Q: The target is tetratricopeptide repeat protein 32-like isoform X3, from Schistocerca.

Target sequence: MTSTNERRQLEMELTDLIDAENLRGKDAALAYNNRGHLRYLQVNFDGAIEDYDKAIANDPDLAVAYYNRGTVFYRLGKFEDALTDMEQAVRLEAKNGEFAEGLTACLTKKNQVIAK

Starting minibinder: DLFYFFYMPKGDLTPEEKKLFLKFAKEYAAKYHRPALVIVLLRIFFPPDDEEVQEVIEELKEMLEEEQ

Folding the sequences together gives this model.
Amino acid sequence: MTSTNERRQLEMELTDLIDAENLRGKDAALAYNNRGHLRYLQVNFDGAIEDYDKAIANDPDLAVAYYNRGTVFYRLGKFEDALTDMEQAVRLEAKNGEFAEGLTACLTKKNQVIAK
Amino acid sequence: DLFYFFYMPKGDLTPEEKKLFLKFAKEYAAKYHRPALVIVLLRIFFPPDDEEVQEVIEELKEMLEEEQ
Repeated sequence: MTSTNERRQLEMELTDLIDAENLRGKDAALAYNNRGHLRYLQVNFDGAIEDYDKAIANDPDLAVAYYNRGTVFYRLGKFEDALTDMEQAVRLEAKNGEFAEGLTACLTKKNQVIAK
Repeated sequence: DLFYFFYMPKGDLTPEEKKLFLKFAKEYAAKYHRPALVIVLLRIFFPPDDEEVQEVIEELKEMLEEEQ
């Protein structure tokens, strides 16, 4: 079994759990955030963003969901949107070094675009 | 918050970070009655031949059976 097949299987199982257990609040946010990441690893960026949106809708304070969505926007070259999300992730969890690195990457790219 | 396992682990967790992650996963499953969800998340984060993780998954499966 390939890792791609494993990711699809886990995505299906997580989808079934979301439906069957009627997840709400922080549990739903966690489930959507992680399904979004599975979709990101499968290069389904639109599906990943949809799930990160749902994660944020269920828990607007889930810092990692903003970081993850910002990462997808960065990969898509949408640096303004990425910057907004990375700023929120840092605002919510200021001590997280990975979020700070994401913010710095977005600022660097934005400054490079502006300098042209 | 005490559940930093919400972050996707990079492939480079130290043994101490991994133990903490697994401890929080078990605590989350017990506190919120979500062993099935946590089992799926652990399978997402770690390879299937990770013995330490499989022991935790077995503990969570026992918890799931007790909740029936």

A: All structures and outcomes here come from computation, not from experimental measurement.

Q: The first mutant has Phe5→Gln and Tyr7→Arg in the binder's N-terminal loop. Phe5 makes no lasting contact, while Tyr7 rests on the target's Val64 and Phe99 and hydrogen-bonds to its Asn96. What happens?

A: Predicted binding is stronger, and this becomes the parent sequence. Arg7 keeps only the Val64 contact, Gln5 grazes the target's Glu93, and the binder's Phe3 now meets the target's Leu30. These contacts do not clearly explain the gain.

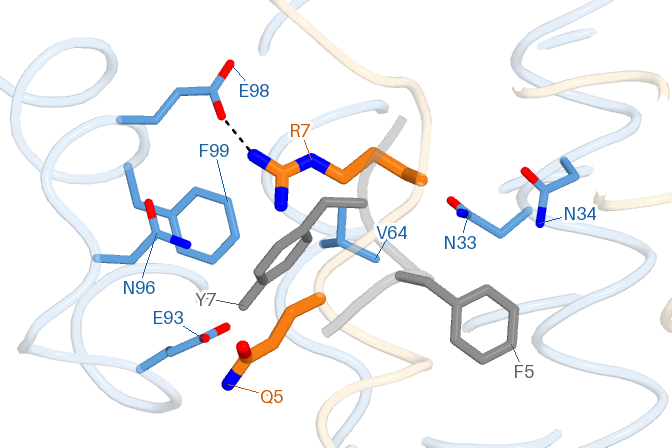
Tyr7→Arg and Phe5→Gln near the target's Val64, Glu93, Asn96 and Phe99, with old side chains gray, new ones orange and target residues blue. Here and below, any dashes link polar atoms that lie close in one sampled model; the description keeps to bonds found in a majority of the models.

Q: What about Arg7→Thr with Ile44→Phe? Arg7 touches the target's Val64, and Ile44, in the binder's second helix, sits against the target's Leu10 and Leu38.

A: Predicted binding is much weaker, with no reliable placement of the binder. An aromatic ring may fit poorly between those leucines, though threonine could also be responsible.

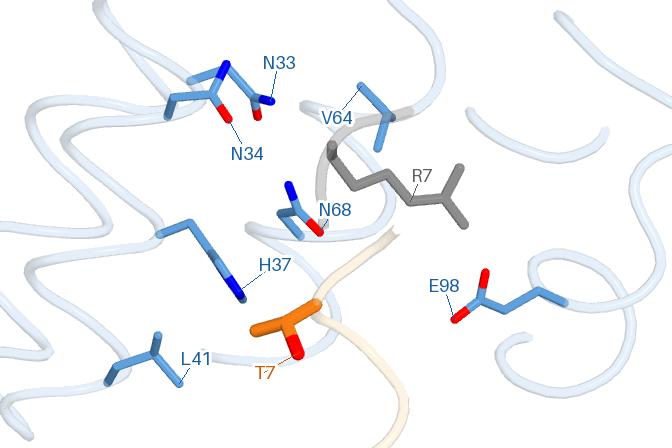
Arg7→Thr, overlaid on the parent's pose, near the target's Asn33 and Val64.

Q: Next come Arg7→Lys, His33→Lys and Leu41→Ile. Arg7 lies on the target's Val64, loop residue His33 has no regular partner, and Leu41, in the second helix, meets the target's Asn34.

A: This mutant has weaker predicted binding. Lys7 reaches the target's Val64 and Phe99, Ile41 trades Asn34 for Leu30, and Lys33 stays unengaged. The binder's Leu37 also picks up the target's Ala31, so the contacts offer no obvious reason for the decline.

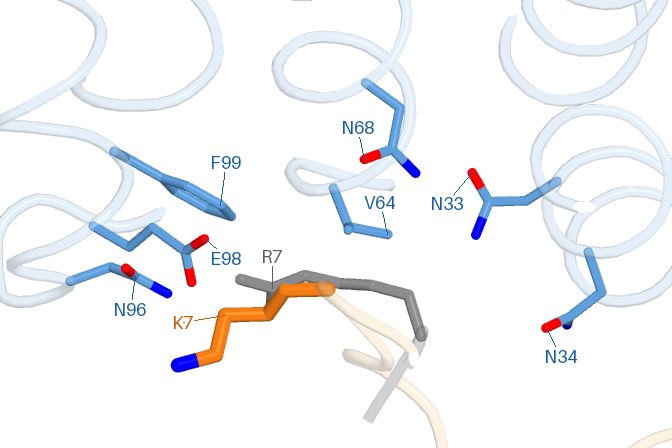
Arg7→Lys beside the target's Val64 and Phe99.

Q: How do Ala36→Ser and Leu37→Phe fare in the second helix? Ala36 just brushes the target's Leu17 and Glu21, and Leu37 leans on its Leu23 and Asp27.

A: Predicted binding is far weaker, and the complex is too uncertain to read contacts from. Phenylalanine may crowd a space suited to leucine, or serine may destabilize the helix.

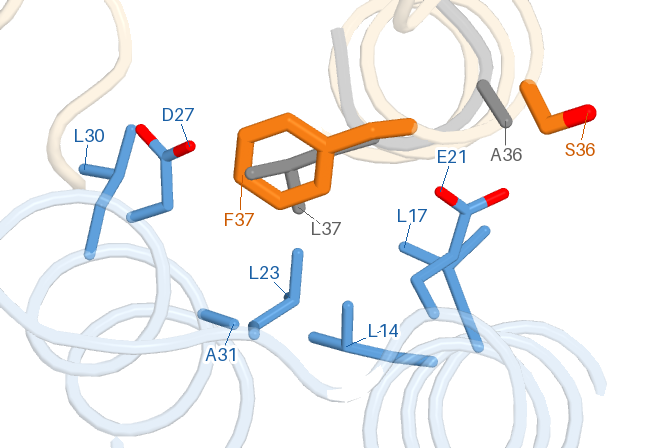
Leu37→Phe and Ala36→Ser near the target's Leu17, Glu21, Leu23 and Asp27.

Q: Take Phe3→Met, Met8→Gln and Ala36→Tyr. In the loop, Phe3 touches the target's Leu30 and Met8 its His37, while Ala36 skims its Leu17 and Glu21.

A: The result is much weaker predicted binding, without a dependable bound structure. Altering two hydrophobic contacts may loosen the loop, but the bulky tyrosine is another candidate.

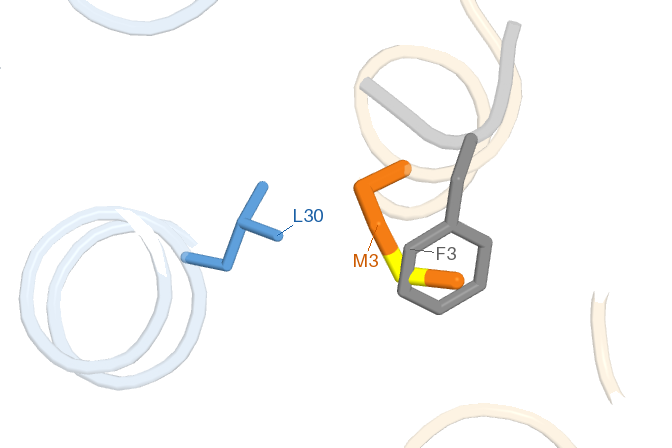
Phe3→Met next to the target's Leu30.

Q: And Arg7→His, Leu41→Arg and Ile44→Val? The old residues contact the target's Val64, its Asn34, and its Leu10 and Leu38, respectively.

A: Predicted binding is far weaker, and the binder's position is unresolved. Arginine brings a charge to a largely hydrophobic helix face and valine shortens one of that face's side chains, both plausible costs.

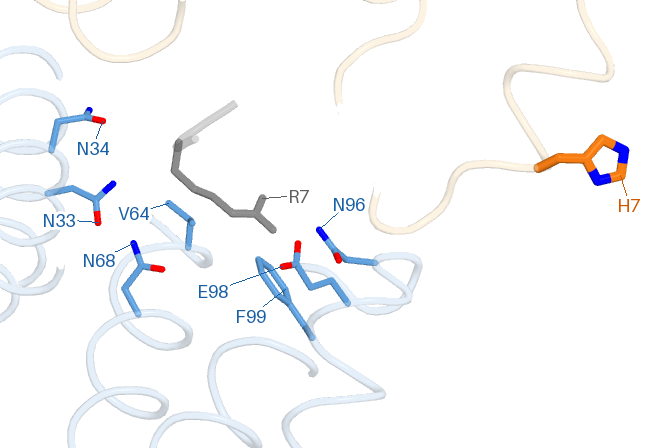
Arg7→His, superimposed on the parent's pose, near the target's Val64, Asn96 and Phe99.

Q: Suppose Arg7→Tyr comes with Arg34→Leu. Arg7 touches the target's Val64. Arg34, in the loop before the second helix, forms salt bridges with the target's Glu21 and Asp27 and lies against its Leu23.

A: Much weaker binding is predicted, with no trustworthy arrangement of the chains. The starting binder accommodates Tyr7, so suspicion falls on Leu34, which cannot pair with the two acidic residues.

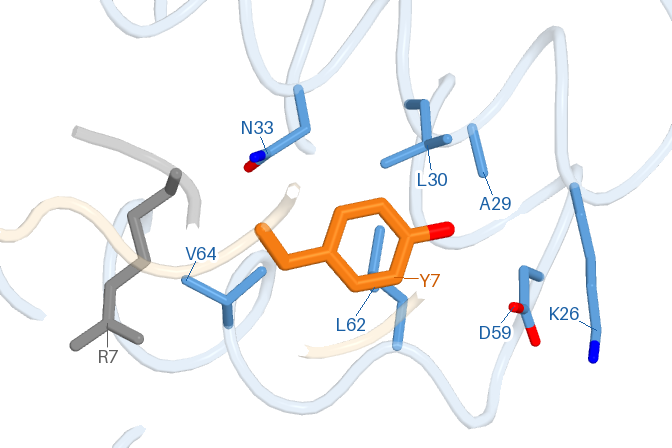
Arg7→Tyr, laid onto the parent's pose, with the target's Leu30, Asn33, Leu62 and Val64.

Q: What of Arg7→Ala, Arg34→His and Phe45→Val? Arg7 meets the target's Val64 and Arg34 bridges its Glu21 and Asp27. Phe45, in the second helix, rests on the target's Asn34.

A: Predicted binding is weaker. Ala7 still touches Val64, and its backbone hydrogen-bonds to the target's Asn33 and Asn68. His34 contacts Glu21 but forms neither salt bridge, and Val45 loses touch with the target. Those losses probably outweigh the new bonds.

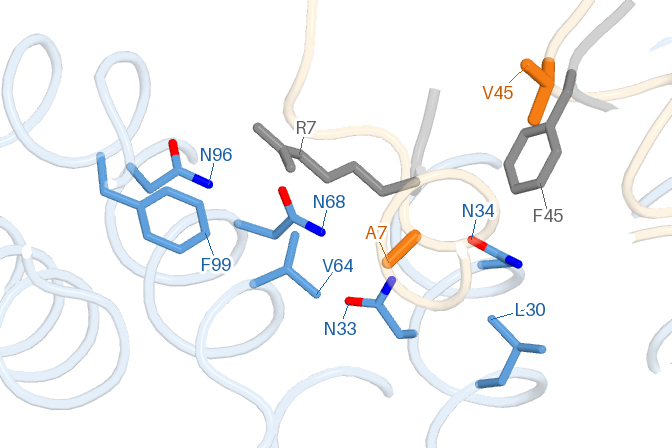
Arg7→Ala and Phe45→Val near the target's Asn33, Asn34, Val64 and Asn68.

Q: Another mutant combines Gln5→Lys, Ala36→His and Ile44→Leu. Gln5 grazes the target's Glu93, Ala36 brushes its Leu17 and Glu21, and Ile44 sits against its Leu10 and Leu38.

A: Here predicted binding is far weaker, and no convincing complex emerges. Position 44 may need isoleucine's particular shape, but the three changes cannot be separated.

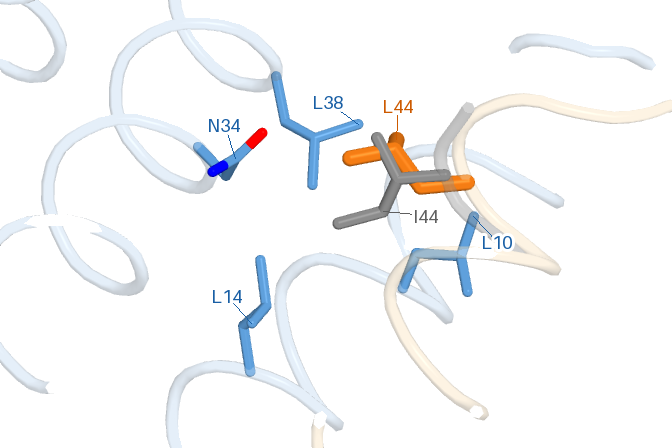
Ile44→Leu beside the target's Leu10 and Leu38.

Q: How about Arg7→Tyr with Tyr32→His? Arg7 contacts the target's Val64, and Tyr32, in the binder's first helix, only just reaches the target's Asp27.

A: Predicted binding is stronger, making this the parent sequence. Tyr7 spreads across the target's Val64, Tyr67, Glu98 and Phe99 and hydrogen-bonds to its Asn96. His32 hydrogen-bonds to Asp27, and the binder's Leu37 gains the target's Ala31. Both changes may help: tyrosine suits a partly aromatic patch, and histidine offers the acid a polar partner. This also supports the idea that losing Arg34 hurt the earlier Arg7→Tyr mutant.

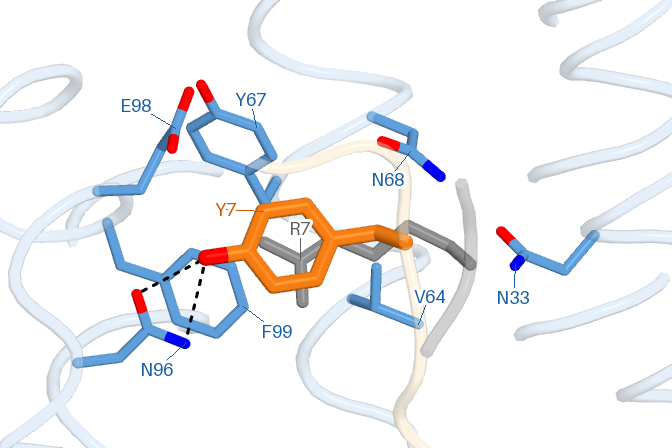
Arg7→Tyr among the target's Val64, Tyr67, Asn96, Glu98 and Phe99.

Q: What do Ala36→Pro and Arg43→Glu do in the second helix? Ala36 lightly touches the target's Leu17 and Glu21. Arg43 lies along the target's Leu10 and forms a salt bridge with its Glu13.

A: They give much weaker predicted binding and leave the docking uncertain. Glutamate would be expected to repel Glu13, and proline may distort the helix.

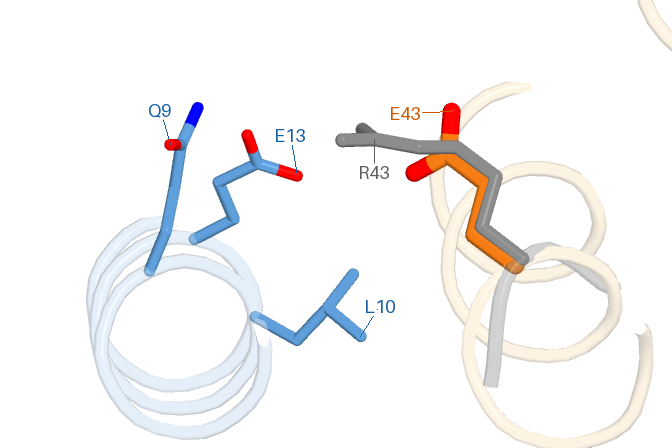
Arg43→Glu near the target's Leu10 and Glu13.

Q: Consider Ala36→Lys, Leu41→Ile and Glu66→Ala. Ala36 skims the target's Leu17 and Glu21, and Leu41 now rests on its Leu30 and Asn34. Glu66, in the binder's third helix, has no consistent target contact.

A: Stronger binding is predicted, and all three changes enter the parent sequence. Lys36 settles against Leu17, Ile41 keeps both contacts, and Ala66 remains unengaged. The binder's Gln5 gains a hydrogen bond to the backbone of the target's Val64, and its Phe45 moves from the target's Asn34 to His37. Lysine's long, flexible chain may cover Leu17 better than alanine does, though no change is tested alone, and Ile41 also appears in a mutant with weaker predicted binding.

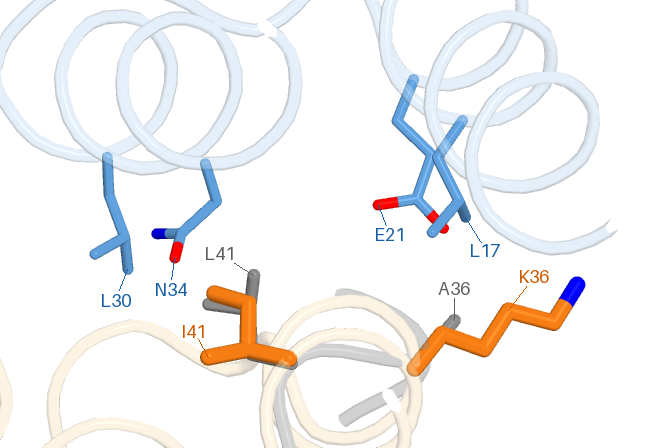
Leu41→Ile and Ala36→Lys with the target's Leu17, Glu21, Leu30 and Asn34.

Q: What follows from Tyr4→Trp and Ile44→Val? Tyr4, in the loop, touches the target's Lys26, Leu30 and Leu62 and hydrogen-bonds to its Asp59. Ile44 spans the target's Leu10 and Leu38.

A: Predicted binding is far weaker. Trp4 retains only Leu30, and Val44 only Leu38. The binder's Gln5 loses its hydrogen bonds to the backbone of the target's Ala63 and Val64, and His32 loses its bond to the target's Asp27. Tryptophan lacks tyrosine's hydroxyl and valine seems too short to reach both leucines, so both may contribute.

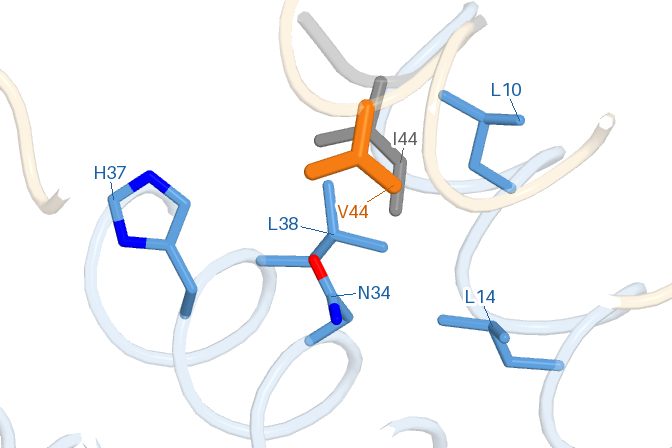
Ile44→Val near the target's Leu10 and Leu38.

Q: And Leu37→Gln with Arg43→His? Leu37 contacts the target's Ala31, while Arg43 touches its Leu10 and pairs with its Glu13.

A: Predicted binding is much weaker, with no credible binding mode. Glutamine makes a hydrophobic contact polar, and histidine, shorter and mostly neutral, is probably a poor partner for Glu13.

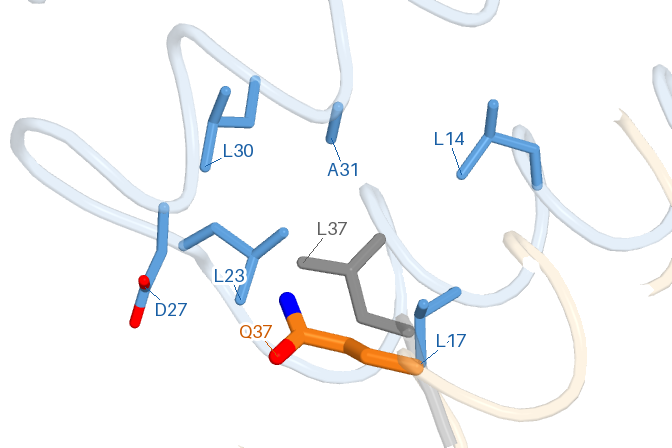
Leu37→Gln near the target's Leu23, Asp27 and Ala31.

Q: What if Lys10→Ile accompanies Arg43→Val? Lys10, in the loop, has only a glancing contact with the target's Glu98. Arg43 engages its Leu10 and Glu13.

A: The binder cannot be placed reliably, and predicted binding is far weaker. Both changes remove a positive charge near a glutamate. Arg43 has the firmer interaction, so its loss is the likelier cause.

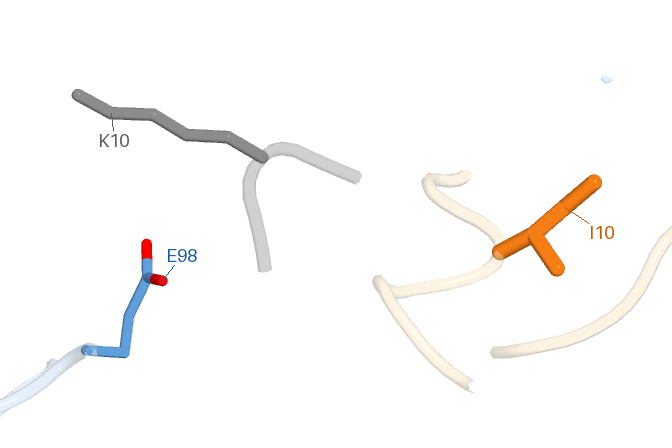
Lys10→Ile, overlaid on the parent's pose, near the target's Glu98.

Q: How does Tyr4→Asn with Leu37→Tyr turn out? Tyr4 contacts the target's Lys26, Leu30, Leu62 and Asp59, and Leu37 its Ala31.

A: Predicted binding is much weaker, and the binder sits differently. Asn4 keeps Lys26 and Leu30, loses Leu62, and hydrogen-bonds to the target's Asp27 instead of Asp59. Tyr37 reaches the target's Leu14 and Leu23 as well as Ala31. The binder's Tyr7 and Met8 find new contacts, but Phe3 leaves Leu30 and Gln5 loses both bonds to the target's backbone. A smaller residue at 4 and a larger one at 37 may together unseat the loop.

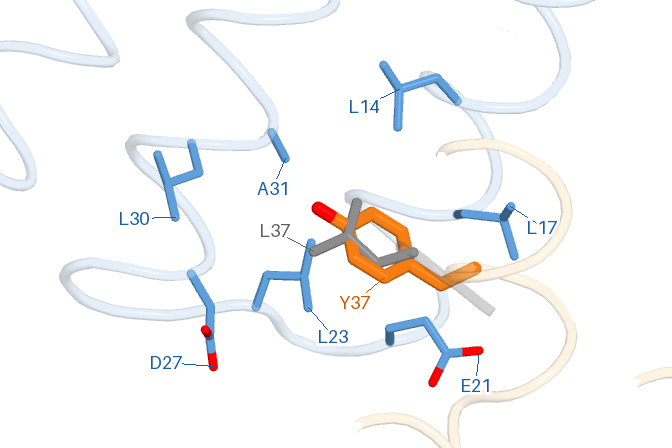
Leu37→Tyr among the target's Leu14, Leu23 and Ala31.

Q: Which design comes out best overall?

A: It is the one carrying Phe5→Gln, Tyr32→His, Ala36→Lys, Leu41→Ile and Glu66→Ala, with Tyr7 restored. Its predicted binding is far stronger than the starting binder's, and its interface is modelled with confidence.

Final sequence: DLFYQFYMPKGDLTPEEKKLFLKFAKEYAAKHHRPKLVIVILRIFFPPDDEEVQEVIEELKEMLEAEQ

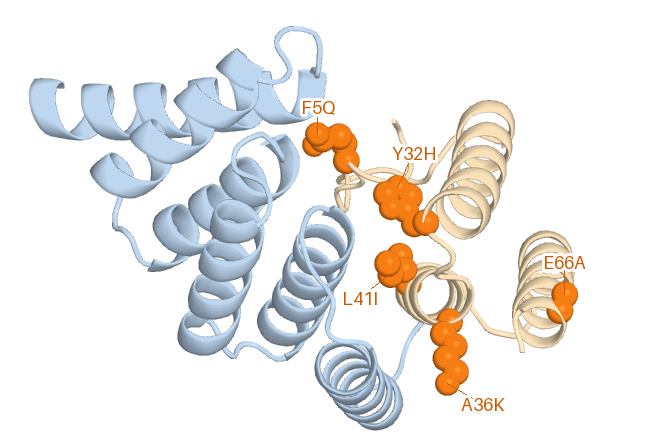
The final complex, with the target pale blue, the binder pale orange and side chains that differ from the start as orange spheres.

Q: What does this target want from a binder?

A: The predictions favor a hydrophobic helix face flanked by positive charges. The binder's Leu37, Val40, Ile41, Ile44 and Phe45 cover the target's Leu10, Leu14, Leu17, Leu30, Ala31, Asn34, His37 and Leu38, with Lys36 also against Leu17. Binder Arg34 pairs with the target's Glu21 and Asp27, and Arg43 with its Glu13. The binder's Tyr28 and His32 add hydrogen bonds to Asp27.

In the binder's loop, they favor aromatic rings at Phe3 and Tyr4 for the target's Leu30, with Tyr4 also bonding to Asp59. Polar Gln5 binds the target's backbone at Ala63 and Val64, Tyr7 covers its Asn96, Glu98 and Phe99, and Met8 meets its His37.

They disfavor replacing the binder's Arg34, Arg43, Ile44 or Tyr4, putting aromatic or polar residues at 37, and placing arginine at 41. Since every mutant combines changes, these warnings are inferences, best supported where several different replacements all accompany weaker predicted binding.